User: How can a binder grip a helical surface where small and hydrophobic residues lie among acidic side chains? The target is 5-carboxymethyl-2-hydroxymuconate isomerase from Acidimicrobiales.

Target sequence: MPHITIEFSANTCSTMGGPTDIDGLVDAVHDAAISSGLASVDALRTRAVGRNHVAIADRHADNRFIAVIARIGPGRSTEQKKQLADVLIDAVEGFIGVEAASTTMLSSEVQEIESEFRVNRNGVRDRMIERNGG

Starting minibinder: SNYTPEELAELRREARRVADELPTNQEQMIALFAALFIFRRAGDEEGAEVVLEVAERAYAETGDKRLQRVALFSRNFLAAGFGPEARARYRRQ

Modelled complex:
């Protein structure tokens, strides 16, 4: 049941004078993850968190970072996990565009959590089934 | 993970048929994004151009913002280029 966290330096955010609509970025990453086939829409949760206190490389004022972390359960192959990480970083790059990317450190990673240490109680799935007539 | 030229050509044909074959904007968005990320990683600029064309047409017909987002990705990937030697920019609106 995938969780995706987009961590970003606050100077990324358009409301702080940066180049990126963070709500749009969340939507873009969410849809891209679904499109990978490795995250079902009824279980996927995507969020962003800004960091106000950062030091990025040489500390040039234009430096930004966006880091994407997916937490998933076991059962996916090494190739599938690599594919998910690639899709996530491509989604960020595709959303922000080449100009913003040229001054932003981008990264993605996939973390696997053993089933024993995850608990899920998902009433949202039931509501989705009801809304789709299912 | 590696796609042959024949597989990429078939995927381009599938992408062209998305609006006709898939009934909902959600399904269309999923199929086009999946194709686009494959084309990006394979260096298939023609594939990205197909996705852009289809997404823009579908967006113009439906107004669905998910299809607009596919078009945005396609434009940004084309502007960034497909490989270290490709620096042609295709950014439009």
């Amino acid at each position: 049941m995938p969780h995706i966290t987009i961590e970003f330096s606050a100077n990324t955010c358009s409301t702080m004078g940066g180049p990126t609509d963070i709500d749009g970025l969340v939507d873009a990453v969410h849809d891209a993850a679904i499109s990978s086939g490795l995250a079902s829409v009824d279980a996927l949760r995507t969020r962003a968190v800004g960091r106000n206190h950062v030091a990025i490389a040489d500390r040039h004022a234009d430096n930004r970072f966006i880091a994407v972390i997916a937490r998933i359960g076991p059962g996916r192959s090494t190739e599938q996990k690599k594919q998910l990480a690639d899709v996530l970083i491509d989604a960020v790059e595709g959303f922000i565009g080449v100009e913003a990317a040229s001054t932003t450190m981008l990264s993605s990673e996939v973390q696997e959590i053993e089933s024993e240490f995850r608990v899920n109680r998902n009433g949202v799935r039931d509501r989705m089934i009801e809304r789709n007539g299912g | 993970s590696n796609y042959t030229p024949e597989e990429l050509a078939e995927l381009r044909r599938e992408a062209r048929r998305v609006a006709d074959e898939l009934p909902t904007n959600q399904e269309q968005m999923i199929a086009l994004f999946a194709a686009l990320f494959i084309f990006r990683r394979a260096g298939d600029e023609e594939g990205a151009e197909v996705v852009l064309e289809v997404a823009e047409r579908a967006y113009a017909e439906t107004g669905d913002k998910r299809l607009q987002r596919v078009a945005l990705f396609s434009r940004n990937f084309l502007a960034a280029g497909f490989g270290p030697e490709a620096r042609a920019r295709y950014r439009r609106q």

Expert: It has to cover nonpolar surface without leaving carboxylates deprived of water or a partner. This 93-residue binder approaches with helices 2 and 4. All structures and outcomes here are computed, and none has been checked by experiment. Each round is compared with the parent sequence, the best design so far.

User: What does F77L do in helix 4?

Expert: The predicted effect is negative. Binder Phe77 lies against target Asp90 and Gly94, whereas leucine reaches only Gly94, suggesting that the flat ring covers this stretch better.

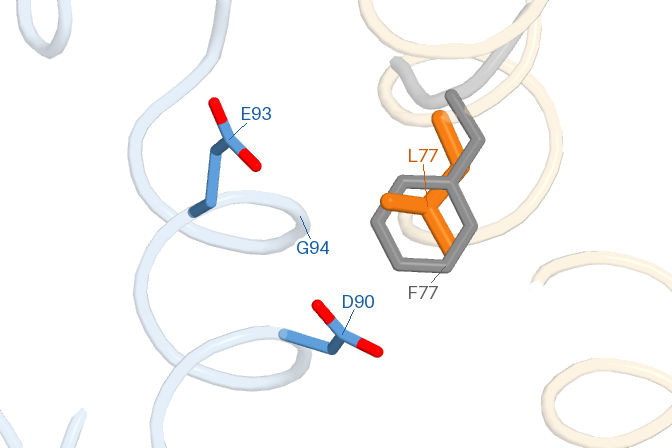
F77L beside target Asp90, Glu93 and Gly94, with the old side chain gray, the new one orange and target residues blue. These views use one predicted model apiece and draw its polar contacts as dashes; the discussion ignores those that don't recur across predictions.

User: And R41G, in helix 2?

Expert: It is predicted to be severely damaging. Binder Arg41 only grazes target Asp86 and Asp90, yet the glycine variant cannot be placed reliably. Losing positive charge near these acids may matter, and glycine may also loosen the helix.

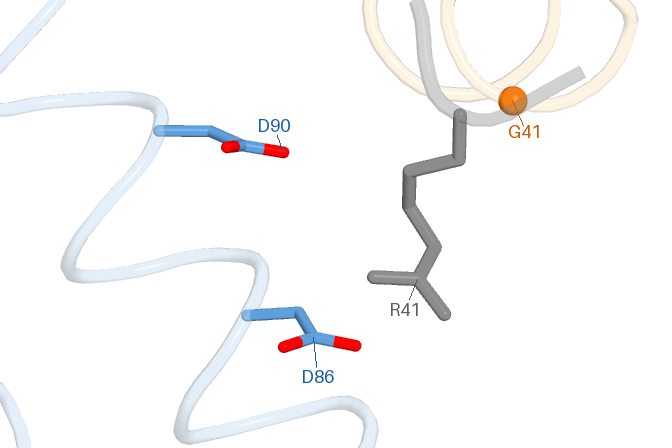
R41G with target Asp86 and Asp90.

User: How does L72N in helix 4 fare?

Expert: It is predicted to be tolerated, with no gain, so the parent sequence stands. Binder Leu72 touches target Phe95, while asparagine makes no lasting contact. That packing apparently contributes little.

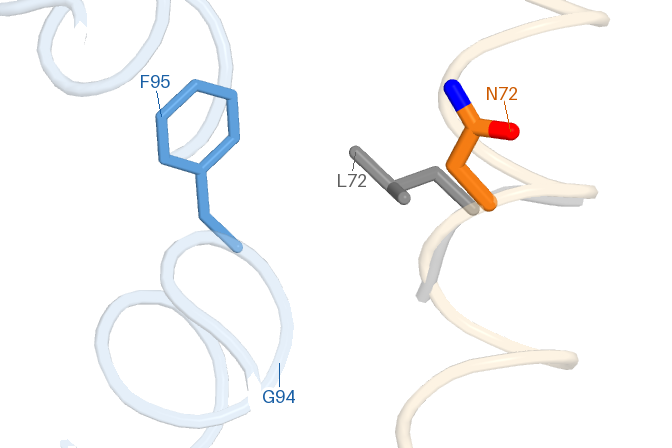
L72N near target Gly94 and Phe95.

User: What about N76Y, a turn further along?

Expert: This edit is computed to be strongly unfavorable. Binder Asn76 hydrogen-bonds to the backbone of target Gly94 and nestles against Gly94 and Gly97. Tyrosine yields no dependable binding arrangement, perhaps because its ring cannot fit so close to the target backbone.

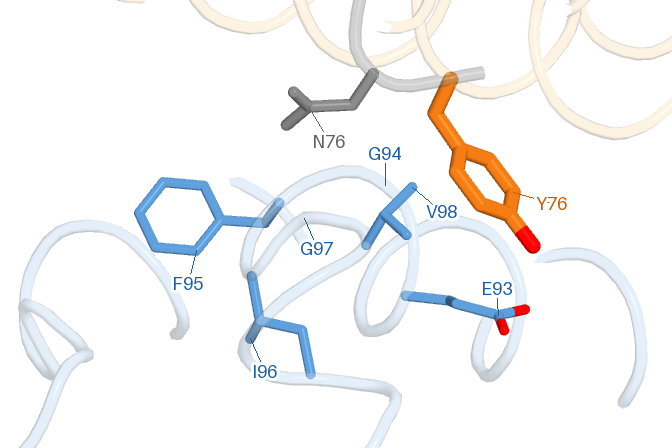
N76Y alongside target residues Glu93 through Val98.

User: And F73N, on the same helix?

Expert: It is computed to be unfavorable. Binder Phe73 covers target Ala28, Ala91, Gly94 and Phe95, and with asparagine the binder's position becomes uncertain. A polar amide is probably a poor match for this nonpolar patch.

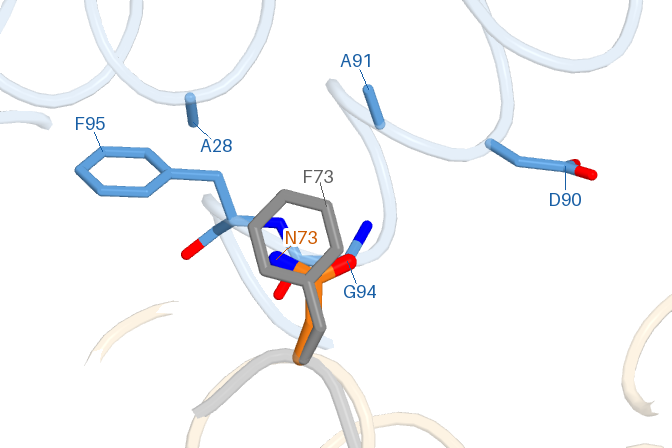
F73N laid onto the earlier design's pose, with target Ala28, Ala91, Gly94 and Phe95.

User: What happens with R69F, also in helix 4?

Expert: The predicted effect is strongly negative. Binder Arg69 rests against target Asp27 and Ala28 and forms a salt bridge with Asp31. Phenylalanine gives no trustworthy model of the complex, plausibly because it offers these acids no complementary charge.

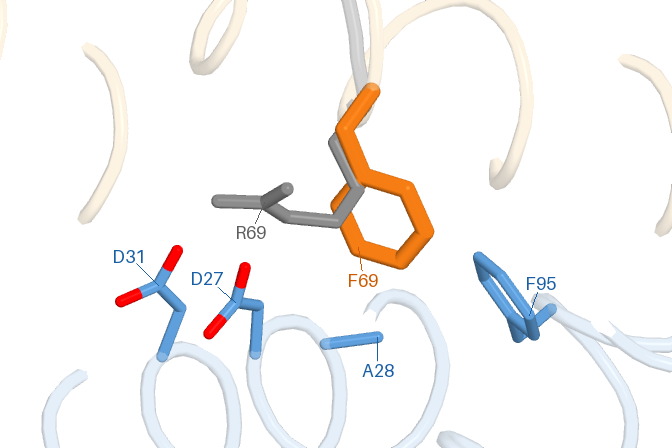
R69F laid onto the earlier design's pose, with target Asp27, Ala28, Asp31 and Phe95.

User: What does R40K do in helix 2?

Expert: It is predicted to be advantageous and enters the parent sequence. Binder Arg40 forms a salt bridge with target Glu93; lysine keeps it while also packing against Asp90 and pairing with its charge. Elsewhere, binder Phe33 gains contact with target Ala32. Engaging both acids may explain the gain.

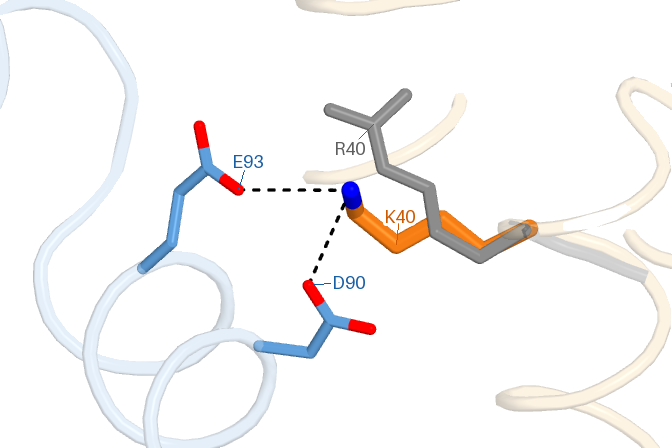
R40K with target Asp90 and Glu93.

User: And F37H, a turn earlier?

Expert: It is computed to be highly unfavorable. Binder Phe37 contacts target Ala32, Val87, Asp90 and Ala91. Histidine touches Asp86 and Val87 and hydrogen-bonds to Asp90, but leaves both alanines, and binder Phe33 also loses target Ala32. The hydrogen bond seems a poor trade for hydrophobic coverage.

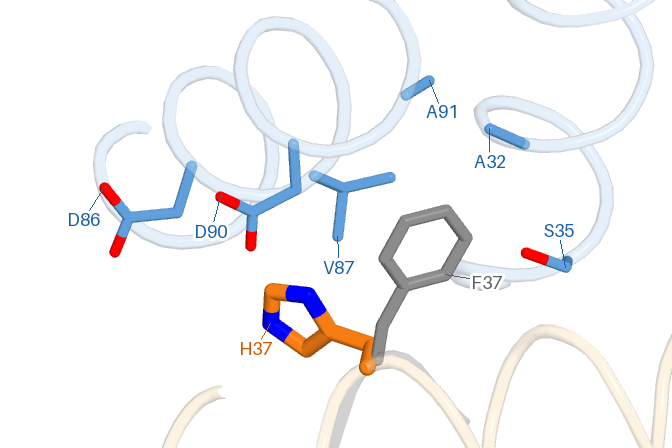
F37H among target Ala32, Asp86, Val87, Asp90 and Ala91.

User: How does F77M fare in helix 4?

Expert: The prediction is that it is very damaging. Unlike binder Phe77 on target Asp90 and Gly94, methionine finds no stable contact. Binder Lys40 and Arg41 also lose their respective salt bridges to target Glu93 and Asp90, and binder Phe33 leaves target Ala32. A rigid ring here may help seat both binder helices.

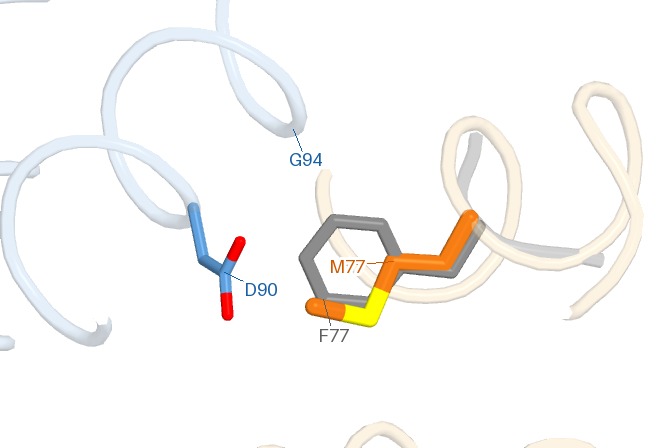
F77M with target Asp90 and Gly94.

User: What about R41K in helix 2?

Expert: The predicted effect is neutral, and arginine stays. In the current parent sequence, binder Arg41 forms a salt bridge with target Asp90; lysine pairs with Asp86 instead. Together with the glycine round, this suggests that either long, positive side chain serves.

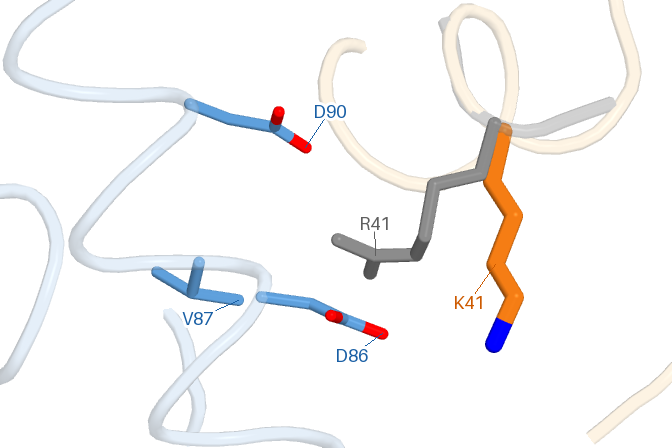
R41K near target Asp86, Val87 and Asp90.

User: And R66S, in helix 4?

Expert: It is computed to be favorable and is carried forward with R40K. Binder Arg66 and Ser66 each only brush target Asp31, and binder Phe33 loses its contact with target Ala32. The contacts do not explain this gain.

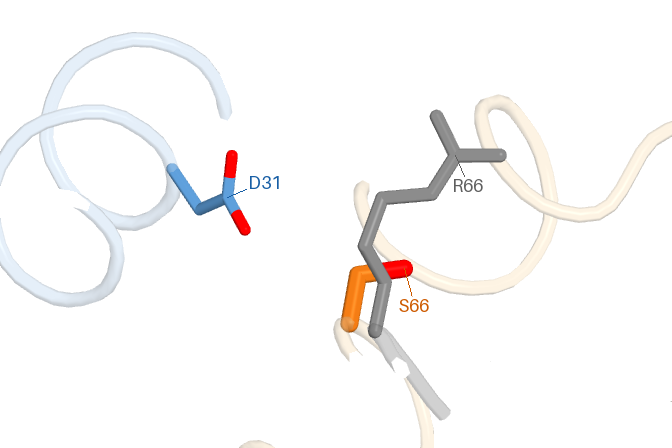
R66S beside target Asp31.

User: What does I30A do in helix 2?

Expert: Here the predicted effect is sharply negative. Binder Ile30 leans on target Ile34, whereas alanine touches Ser35. Lost hydrophobic packing is a possible cost in this parent sequence, though the contacts alone cannot establish the cause.

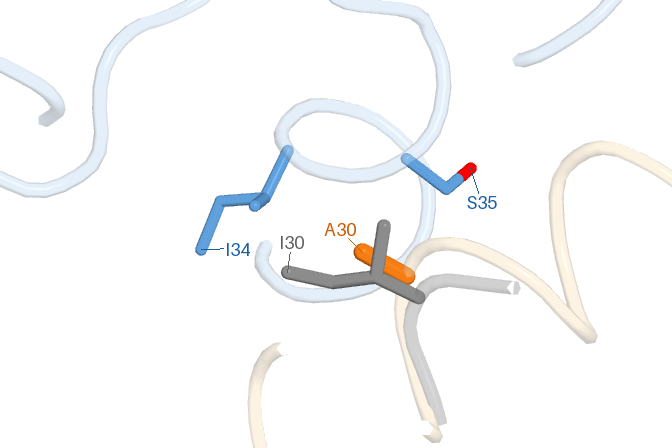
I30A with target Ile34 and Ser35.

User: How about F73L in helix 4?

Expert: The predicted effect is positive, so it joins R40K and R66S in the parent sequence. Binder Leu73 keeps the ring's contacts with target Ala91, Gly94 and Phe95 but gives up Ala28, while binder Phe33 loses a contact with target Ser35. Given the asparagine round, hydrophobicity seems to matter more than aromaticity, although the contacts leave leucine's advantage unexplained.

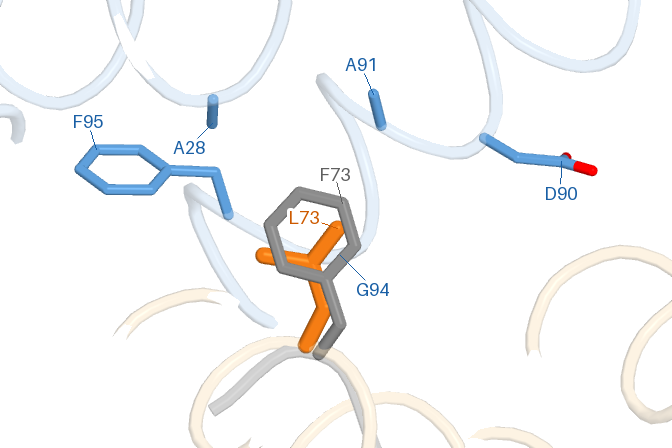
F73L among target Ala28, Ala91, Gly94 and Phe95.

User: And N2T, in the loop at the binder's N terminus?

Expert: It is computed to be neutral and is not kept. Neither asparagine nor threonine makes a persistent contact with the target.

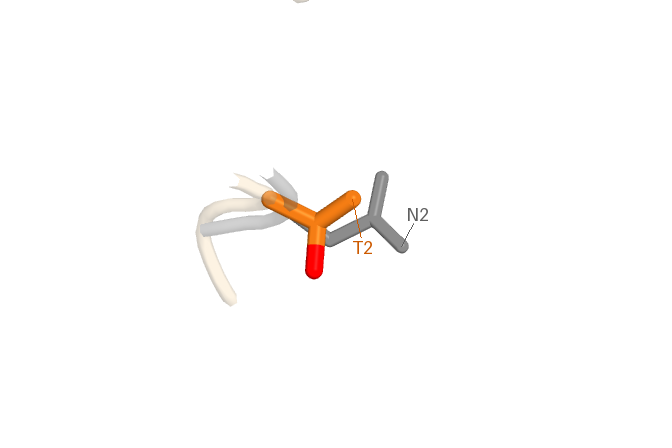
N2T, with no target residue close enough to be drawn.

User: What happens with F77Y in helix 4?

Expert: Tyrosine is predicted to be tolerated, without displacing phenylalanine from the parent sequence. Binder Tyr77 still covers target Gly94 and exchanges packing against Asp90 for a hydrogen bond to its backbone, while binder Asn76 loses its packing against target Gly94. With leucine and methionine both unfavorable in earlier rounds, the aromatic ring looks like the useful feature.

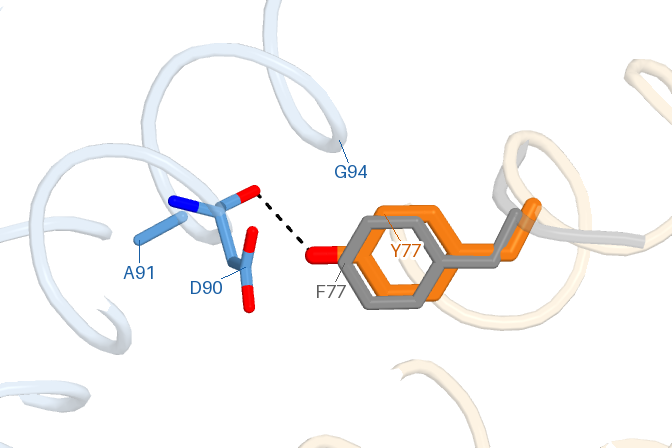
F77Y with target Asp90, Ala91 and Gly94.

User: What does I30A in helix 2 do in the current parent sequence?

Expert: This time the predicted effect is neutral, and binder Ile30 stays. The contact again shifts from target Ile34 to Ser35, so that shift cannot by itself explain the earlier large penalty. The two parent sequences differ only by F73L, so the contrast may reflect that background or variability in the predictions.

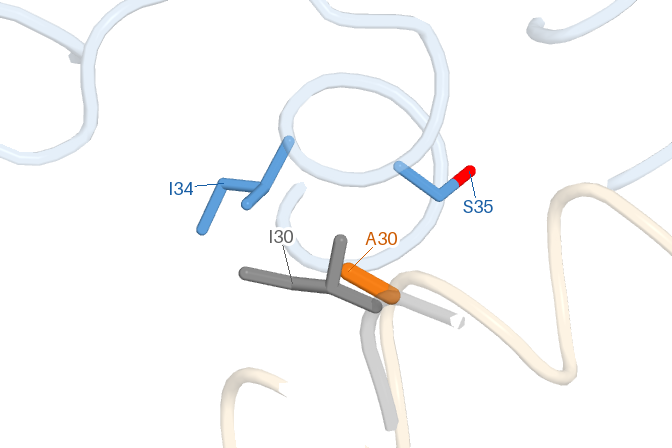
I30A beside target Ile34 and Ser35.

User: Which design comes out best overall?

Expert: The one carrying R40K, R66S and F73L. It is computed to be far more favorable than the start, and its interface is modeled with confidence.

Final sequence: SNYTPEELAELRREARRVADELPTNQEQMIALFAALFIFKRAGDEEGAEVVLEVAERAYAETGDKSLQRVALLSRNFLAAGFGPEARARYRRQ

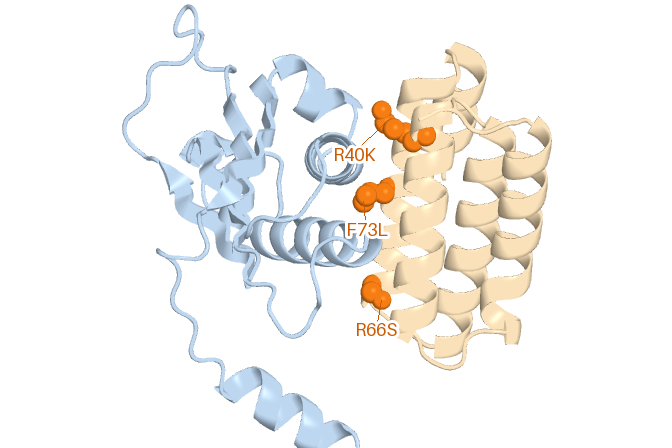
The whole final complex, with the target pale blue, the binder pale orange and side chains that differ from the start as orange spheres.

User: What does this target want from a binder?

Expert: The predictions favor a hydrophobic center flanked by positive charge. In the center, they favor binder Phe37 over target Ala32, Val87 and Ala91, binder Leu73 against target Ala91, Gly94 and Phe95, and an aromatic ring at binder position 77 over target Asp90 and Gly94. Compact Asn76 on the binder supplies a hydrogen bond to the target's Gly94 backbone.

At the flanks, they favor binder Lys40 for target Asp90 and Glu93, arginine or lysine at binder position 41 for target Asp86 and Asp90, and binder Arg69 for target Asp27 and Asp31. On the binder, serine is preferred to arginine at 66 for unclear reasons, position 72 accepts asparagine, and isoleucine is the safer choice at 30.

The predictions argue against polar replacements at binder positions 37 and 73, nonaromatic side chains at 77, a bulky ring at 76, glycine at 41, and trading the charge at 69 for a hydrophobic ring.